Nanobody substitutions at an interface with CutA

The target was the divalent-cation tolerance protein CutA.

Target sequence: MILVISFVPSGKGKEISRKILEKRLALNISIKSVSTIKIEEENIKEEEQDLLIISTRKELFDILKDFMKSMNICKVPEIIEIKVDDVNKEYLDILELETSIKKVKNA

Starting nanobody sequence: QVQLQESGGGLVQPGGSLRLSCAASGGDFSSFSESWVRQAPGEGREWVSSIYPVWGSTFYADSVKGRFTIARDNVKNTLYLLMDSLKSDDTAVYYCAKKDSPSSRGDYDHWGQGTQVTVSS

Modelled complex:
Amino acid sequence: MILVISFVPSGKGKEISRKILEKRLALNISIKSVSTIKIEEENIKEEEQDLLIISTRKELFDILKDFMKSMNICKVPEIIEIKVDDVNKEYLDILELETSIKKVKNA
Amino acid sequence: QVQLQESGGGLVQPGGSLRLSCAASGGDFSSFSESWVRQAPGEGREWVSSIYPVWGSTFYADSVKGRFTIARDNVKNTLYLLMDSLKSDDTAVYYCAKKDSPSSRGDYDHWGQGTQVTVSS
């Protein structure tokens, strides 16, 4: 199992999350509004973003990444994989059921 | 050892069509993902399209969506890119790239040499 961390333009998190779930590329997505402070073109800039925490299977990471790139959300999207060492069995079973090969093919 | 060979590039007028082919050799019968990536002169590489044969999923960059179609012939072990309504902005060297297994590294395992596509009025 993996978590995927992504930052999208403020106010876009729900729309993007629904599209991902409709394709069965994840089980659930948590969305939080955040302030991001970053270096951009040698300047320090601050902006509002939507943080996405995406629960999915390892086998879907590249597919999810390509799907998110296909949505043209931003020029250089952050799509960060976090490996999960362990998770409770009930959650894992639901995740694998709802993101199975058959479910993804039919979405 | 897998080898990838692109073909079908050439010179075409705007609005024209081309079909690129990528033949795989060296005993490669299973694939996690197969992709087209292009590079215009002086530019970085731009992802164009991917197919995931086991999952049945296909994806396209926004700039080519509705004009390009990725397809695979499993009998010939050949990847295709059908390009319609070509624009000058589509001028690039087109590479096929292949990933053998799911990986978090983001790199492709195999690359072809590329085929030139030129769209000029």

Nothing was measured at the bench, and all structures and effects on binding described here are computational predictions.

The first variant changed phenylalanine 59 to tryptophan in the nanobody's CDR2 (numbering is sequential along each chain), and computed binding fell sharply. Phe59 had rested against Ile63, Asp66 and Phe67 on a target helix. With tryptophan, the nanobody could not be placed reliably, so there were no new contacts to read. The larger ring may not have fitted that surface. The starting design remained the baseline.

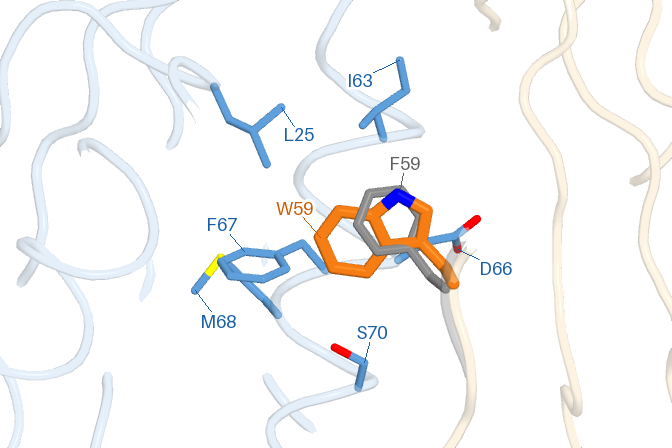
Phenylalanine 59 to tryptophan, overlaid on the earlier pose, with the old side chain in gray, the new one in orange and target residues including Ile63, Asp66 and Phe67 in blue. Here and below, any dashes link polar atoms that lie close in one sampled model; the text goes by what most predictions agree on, which may be fewer bonds.

Changing tryptophan 55 to tyrosine, also in CDR2, improved the modelled interface. Tyrosine kept the indole's contacts with the target's hydrophobic Leu60, Ile63, Ile101 and Val104 and gave up the one with Glu59. Elsewhere, the backbone of binder Val54 lost a hydrogen bond to target Lys105, and binder Arg105 came near the similarly charged target Lys83. Those changes do not explain a gain, though the smaller ring may have sat more comfortably on the patch. This variant became the baseline.

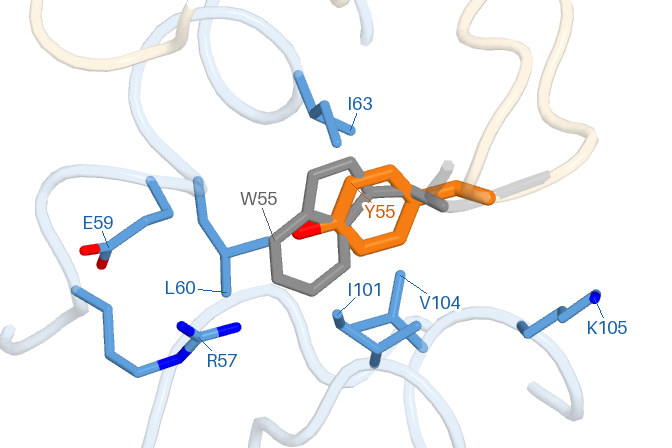
Tryptophan 55 to tyrosine, with target Glu59, Leu60, Ile63, Ile101 and Val104.

In CDR3, lysine 99 to arginine underperformed in silico and was set aside. Lysine had both lain against target Asp62 and formed a salt bridge with it, whereas arginine kept only the bridge. Binder Arg105 also left the vicinity of target Lys83. Since charge was conserved, the cost plausibly came from the poorer fit of the broad guanidinium group.

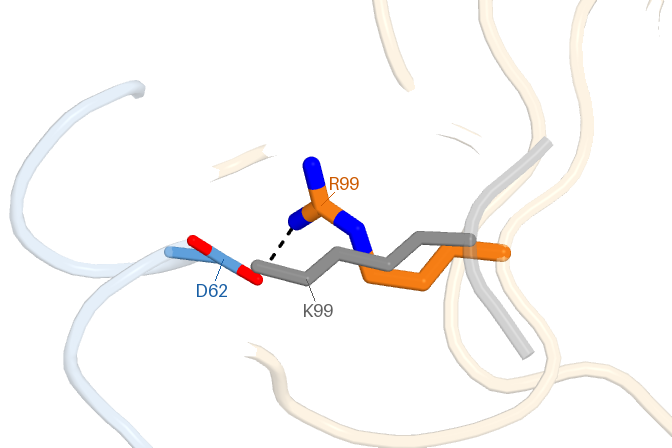
Lysine 99 to arginine, beside target Asp62.

The variant taking phenylalanine 59 to valine was expected to be a much weaker binder than the baseline. No dependable arrangement of the complex emerged. A short, branched side chain probably could not span target Ile63, Asp66 and Phe67 as the ring had.

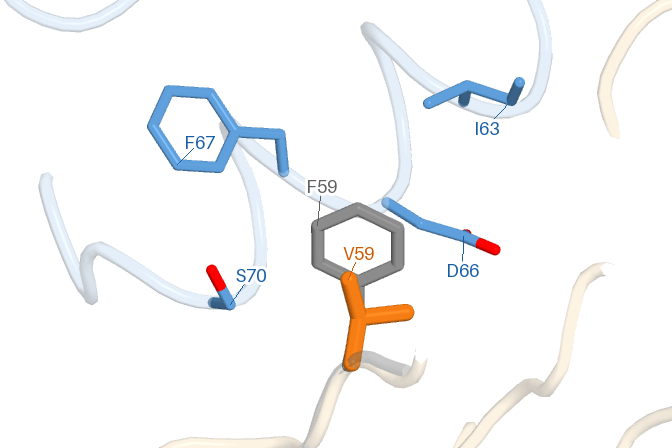
Phenylalanine 59 to valine, superimposed on the earlier pose near target Ile63, Asp66 and Phe67.

Substituting arginine 105 to histidine in CDR3 left computed binding essentially unchanged. The arginine had touched target Lys83, bringing like charges together, while histidine made no persistent contact with the target. Relief of repulsion may have offset the lost packing, or the position may simply have mattered little. The baseline kept its arginine.

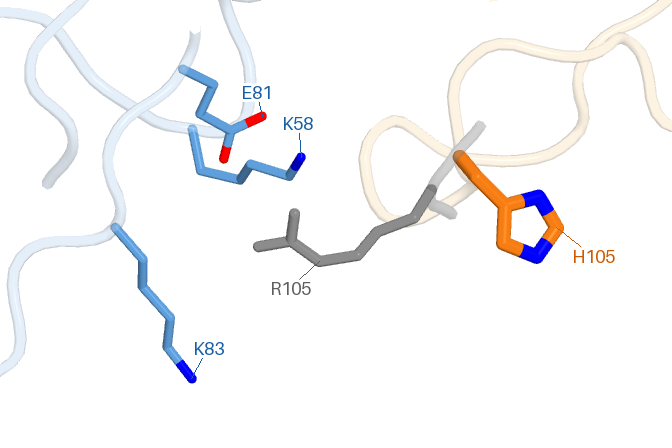
Arginine 105 to histidine, with target Lys58, Glu81 and Lys83.

With tyrosine 55 to valine, the modelled interface deteriorated severely. The ring had covered target Leu60, Ile63, Ile101 and Val104, and without it the nanobody's position became uncertain. Valine is hydrophobic enough for such a patch but probably lacked the reach.

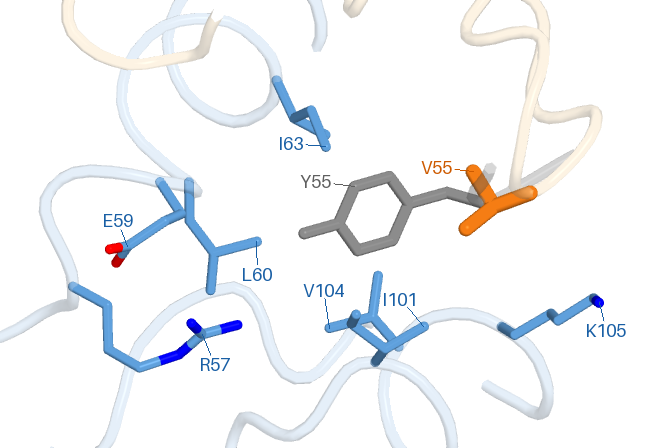
Tyrosine 55 to valine, overlaid on the earlier pose among target Leu60, Ile63, Ile101 and Val104.

Tyrosine 55 to methionine was strongly disfavored by the calculation, which gave no trustworthy binding geometry. Methionine is longer than valine and can adapt to many nonpolar surfaces, so the result suggested that the patch around target Ile63 and Ile101 needed a broad, rigid face as well as length.

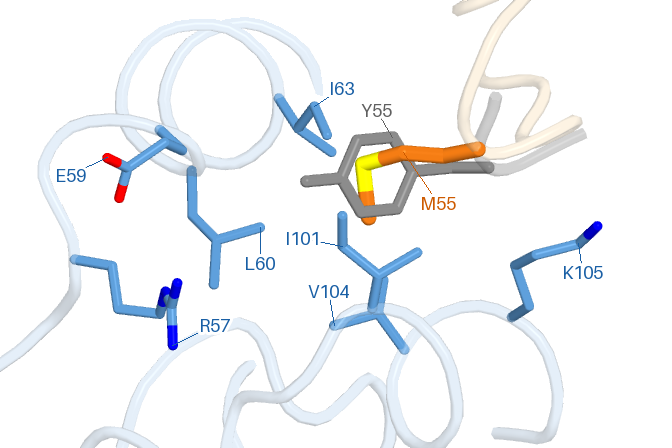
Tyrosine 55 to methionine, with target Leu60, Ile63, Ile101 and Val104.

Changing phenylalanine 59 to lysine sent computed binding far down. In principle lysine could have paired with target Asp66, but the complex was too poorly defined to show any such bridge. A flexible, charged chain was presumably a poor replacement for a ring lying on target Ile63 and Phe67.

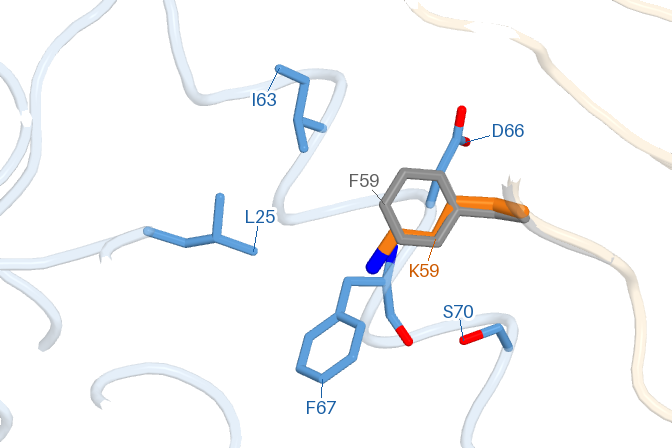
Phenylalanine 59 to lysine, placed on the earlier pose beside target Ile63, Asp66 and Phe67.

The substitution of tyrosine 55 to isoleucine underperformed badly in silico. The tyrosine's contacts with the target's hydrophobic patch gave way to an uncertain placement. Together with valine and methionine, this argued that hydrophobicity alone was insufficient here, and Tyr55 stayed.

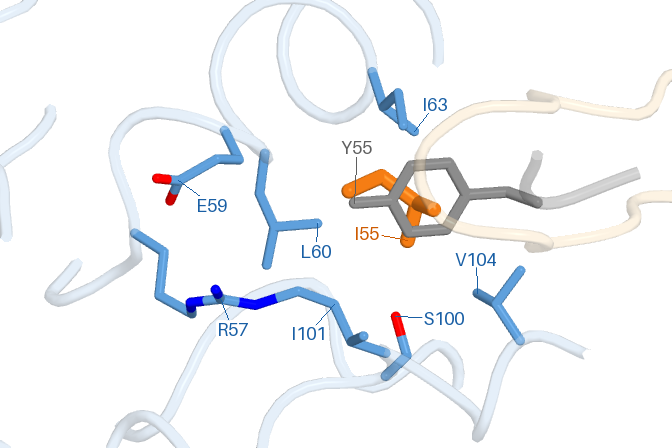
Tyrosine 55 to isoleucine, facing target Leu60, Ile63, Ile101 and Val104.

Phenylalanine 59 to leucine gave a design expected to bind far more weakly, with no well-defined complex. Leucine is often a mild replacement for phenylalanine, but it offers no flat face to target Ile63 and Phe67. Since tryptophan had also fared poorly, the site appeared to select for both the shape and the size of a phenyl ring.

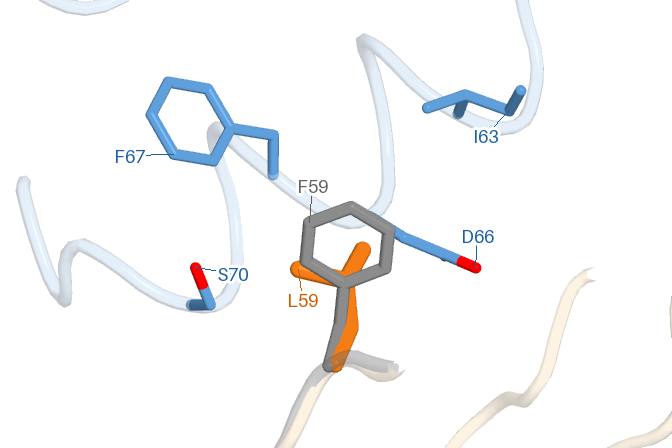
Phenylalanine 59 to leucine, overlaid on the earlier pose with target Ile63, Asp66, Phe67 and Ser70.

A double substitution in CDR2, tyrosine 52 to arginine with phenylalanine 59 to tryptophan, was heavily disfavored by the calculation. Tyr52 had lain across target Asp62, Ile63 and Asp66, hydrogen bonding to the backbone of Asp62 and to Asp66. The variant could not be positioned with confidence. Arginine might seem suited to those acidic neighbors, but Trp59 had been very damaging alone, so the effect of Arg52 could not be judged.

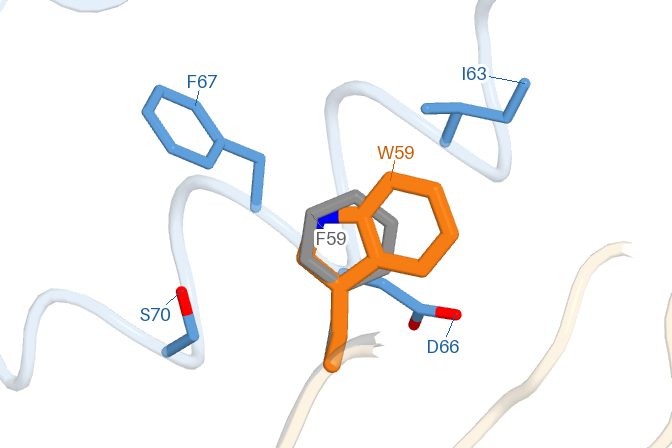
The phenylalanine 59 to tryptophan substitution of this pair, on the earlier pose with target Ile63, Asp66 and Phe67.

Combining tyrosine 52 to tryptophan with tyrosine 55 to phenylalanine lowered computed binding steeply and left the binding mode unresolved. Both positions remained aromatic, but both lost a hydroxyl. Extra bulk at 52 could have disrupted the hydrogen bonds to target Asp62 and Asp66, or phenylalanine could have suited position 55 less well. The pair did not separate these possibilities.

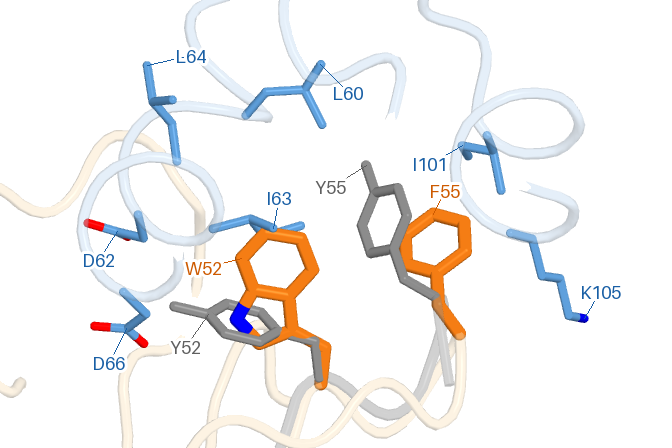
Tyrosine 52 to tryptophan and tyrosine 55 to phenylalanine, on the earlier pose with target Leu60, Asp62, Ile63, Asp66 and Ile101.

With serine 57 to leucine in CDR2, the modelled interface improved greatly. Serine had made no lasting contact, while leucine just grazed target Ile63 and Val104. Binder Arg105 also no longer sat near target Lys83. Leucine may have extended the nonpolar surface formed by binder Tyr55 and Phe59, although such light contacts do not fully account for so large a gain. The new baseline carried Tyr55 and Leu57.

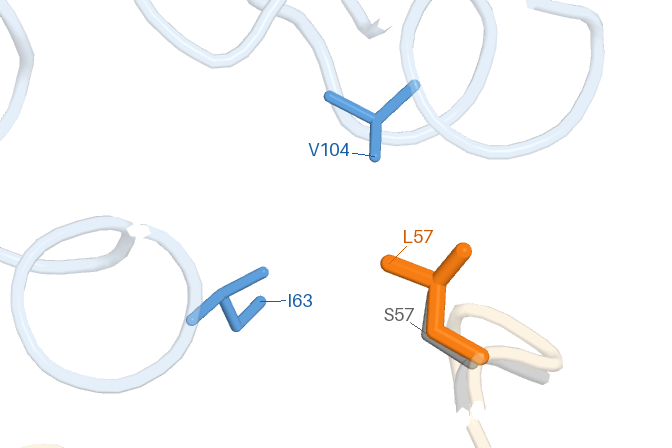
Serine 57 to leucine, with target Ile63 and Val104.

Tyrosine 52 to valine together with tyrosine 55 to lysine underperformed this baseline by a wide margin in silico. No credible complex was obtained. Valine could not supply the tyrosine's hydrogen bonds to target Asp62 and Asp66, and lysine would have brought a charge to the hydrophobic patch. Either could have been responsible.

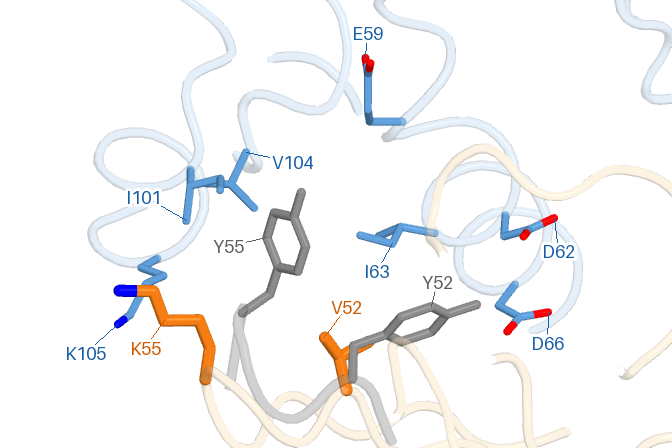
Tyrosine 52 to valine and tyrosine 55 to lysine, on the earlier pose with target Asp62, Ile63, Asp66, Ile101 and Val104.

Lysine 99 to arginine was then made in the Leu57 background, and computed binding went down. This time arginine retained both the packing and the salt bridge with target Asp62, and it shed the lysine's proximity to the positive target Lys65. The contacts therefore did not explain the decline, and lost packing could not be the general reason that lysine was twice preferred.

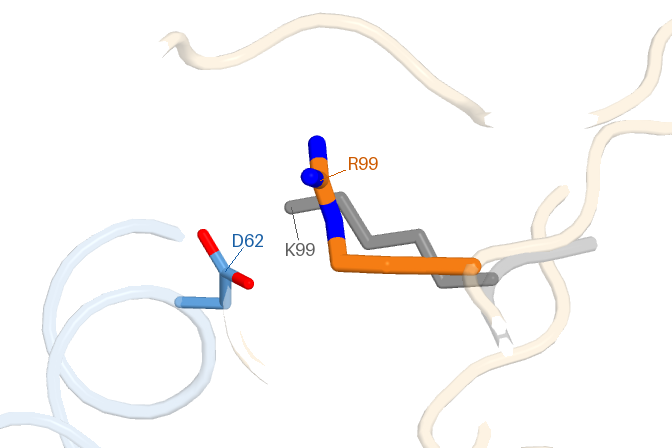
Lysine 99 to arginine, next to target Asp62.

The change of tyrosine 55 to histidine was strongly disfavored by the calculation, leaving the nanobody without a reliable placement. Histidine is aromatic, but it is smaller and more polar than tyrosine or tryptophan, and it probably covered target Leu60, Ile63, Ile101 and Val104 poorly.

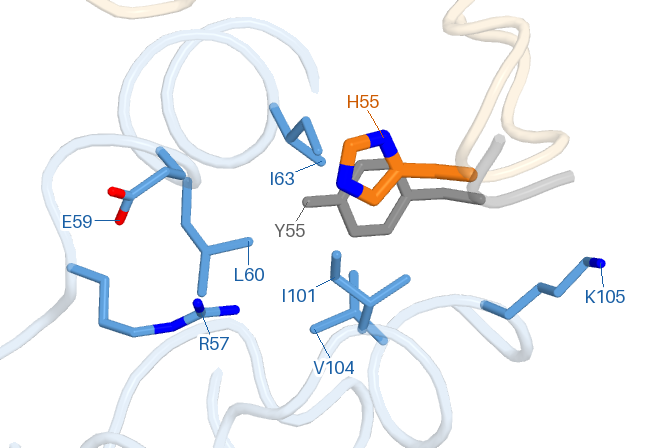
Tyrosine 55 to histidine, among target Leu60, Ile63, Ile101 and Val104.

A variant pairing phenylalanine 29 to serine in CDR1 with serine 50 to arginine in CDR2 was expected to be a stronger binder. Position 29 made no sustained target contact before or after. At position 50, a hydrogen bond to target Asp66 became a salt bridge. Binder Leu57 also settled against target Ile63, while binder Phe32 lost contact with that residue and the framework's Trp47 came away from target Asp66 and Lys69. Charge pairing was a plausible source of the gain, but neither substitution was tested alone, and an indirect effect of Ser29 remained possible. Both entered the baseline.

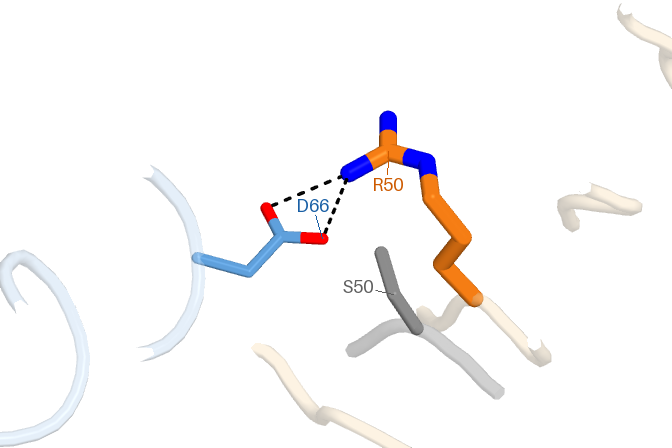
Serine 50 to arginine, with target Asp66.

On changing valine 54 to tryptophan in CDR2, the modelled interface deteriorated markedly. Tryptophan touched target Ile101 as valine had, but the nanobody shifted. Binder Tyr55, Leu57 and Phe59 gained contacts with target Leu25, Phe67 and Ser70, respectively. Meanwhile target Asp62 lost its packing against binder Phe32 and Tyr52, along with its backbone hydrogen bond to Tyr52. The bulky ring seemed to have levered the nanobody away from interactions worth more than those it gained, and Val54 was retained.

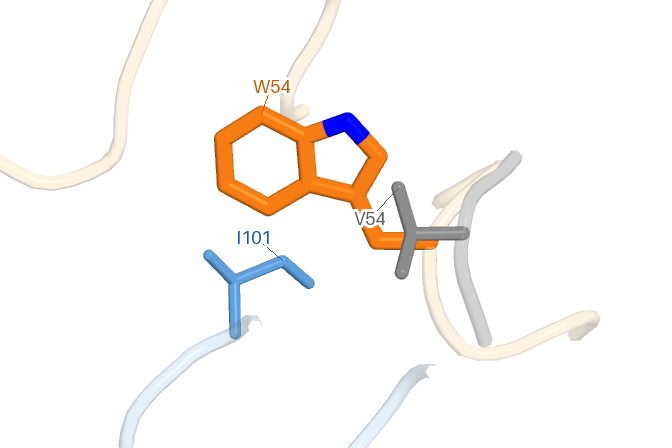
Valine 54 to tryptophan beside target Ile101, with the previous binder superimposed on the new pose.

The best design overall carried phenylalanine 29 to serine, serine 50 to arginine, tryptophan 55 to tyrosine and serine 57 to leucine. It far outperformed the starting nanobody in silico, and its interface was predicted with confidence.

Final nanobody sequence: QVQLQESGGGLVQPGGSLRLSCAASGGDSSSFSESWVRQAPGEGREWVSRIYPVYGLTFYADSVKGRFTIARDNVKNTLYLLMDSLKSDDTAVYYCAKKDSPSSRGDYDHWGQGTQVTVSS

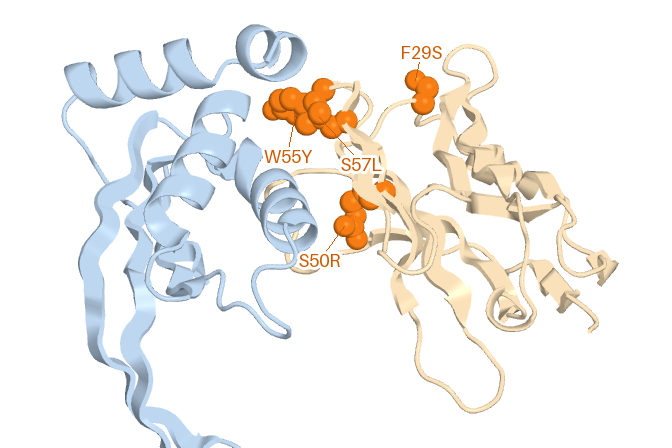
The whole final complex, with the target in pale blue, the binder in pale orange and the side chains that differ from the start as orange spheres.

The predictions favored a binder that used CDR2 to cover the hydrophobic helical surface around target Ile63. Position 55 called for a large aromatic ring over target Leu60, Ile63, Ile101 and Val104, with tyrosine ahead of tryptophan. Position 59 called for phenylalanine against target Ile63, Asp66 and Phe67, and at 57 leucine was much preferred to serine. Binder Tyr52 combined packing with hydrogen bonds to target Asp62 and Asp66, although it was only ever replaced alongside another substitution.

Around that core, the favored design matched the target's charges. Binder Lys99 paired with target Asp62, binder Asp107 with target Lys65, and binder Arg50, favored in company with Ser29, with target Asp66. Binder Phe32 and Pro102 rested on target Asp62 and Glu59, respectively, and the nanobody's own Asp62 hydrogen bonded to target Asn72. The calculations argued against aliphatic residues or histidine at 55, every replacement tried at 59, arginine at 99 and the bulk of tryptophan at 54. They favored keeping well-fitted aromatic rings in place and adding complementary side chains beside them without displacing the nanobody.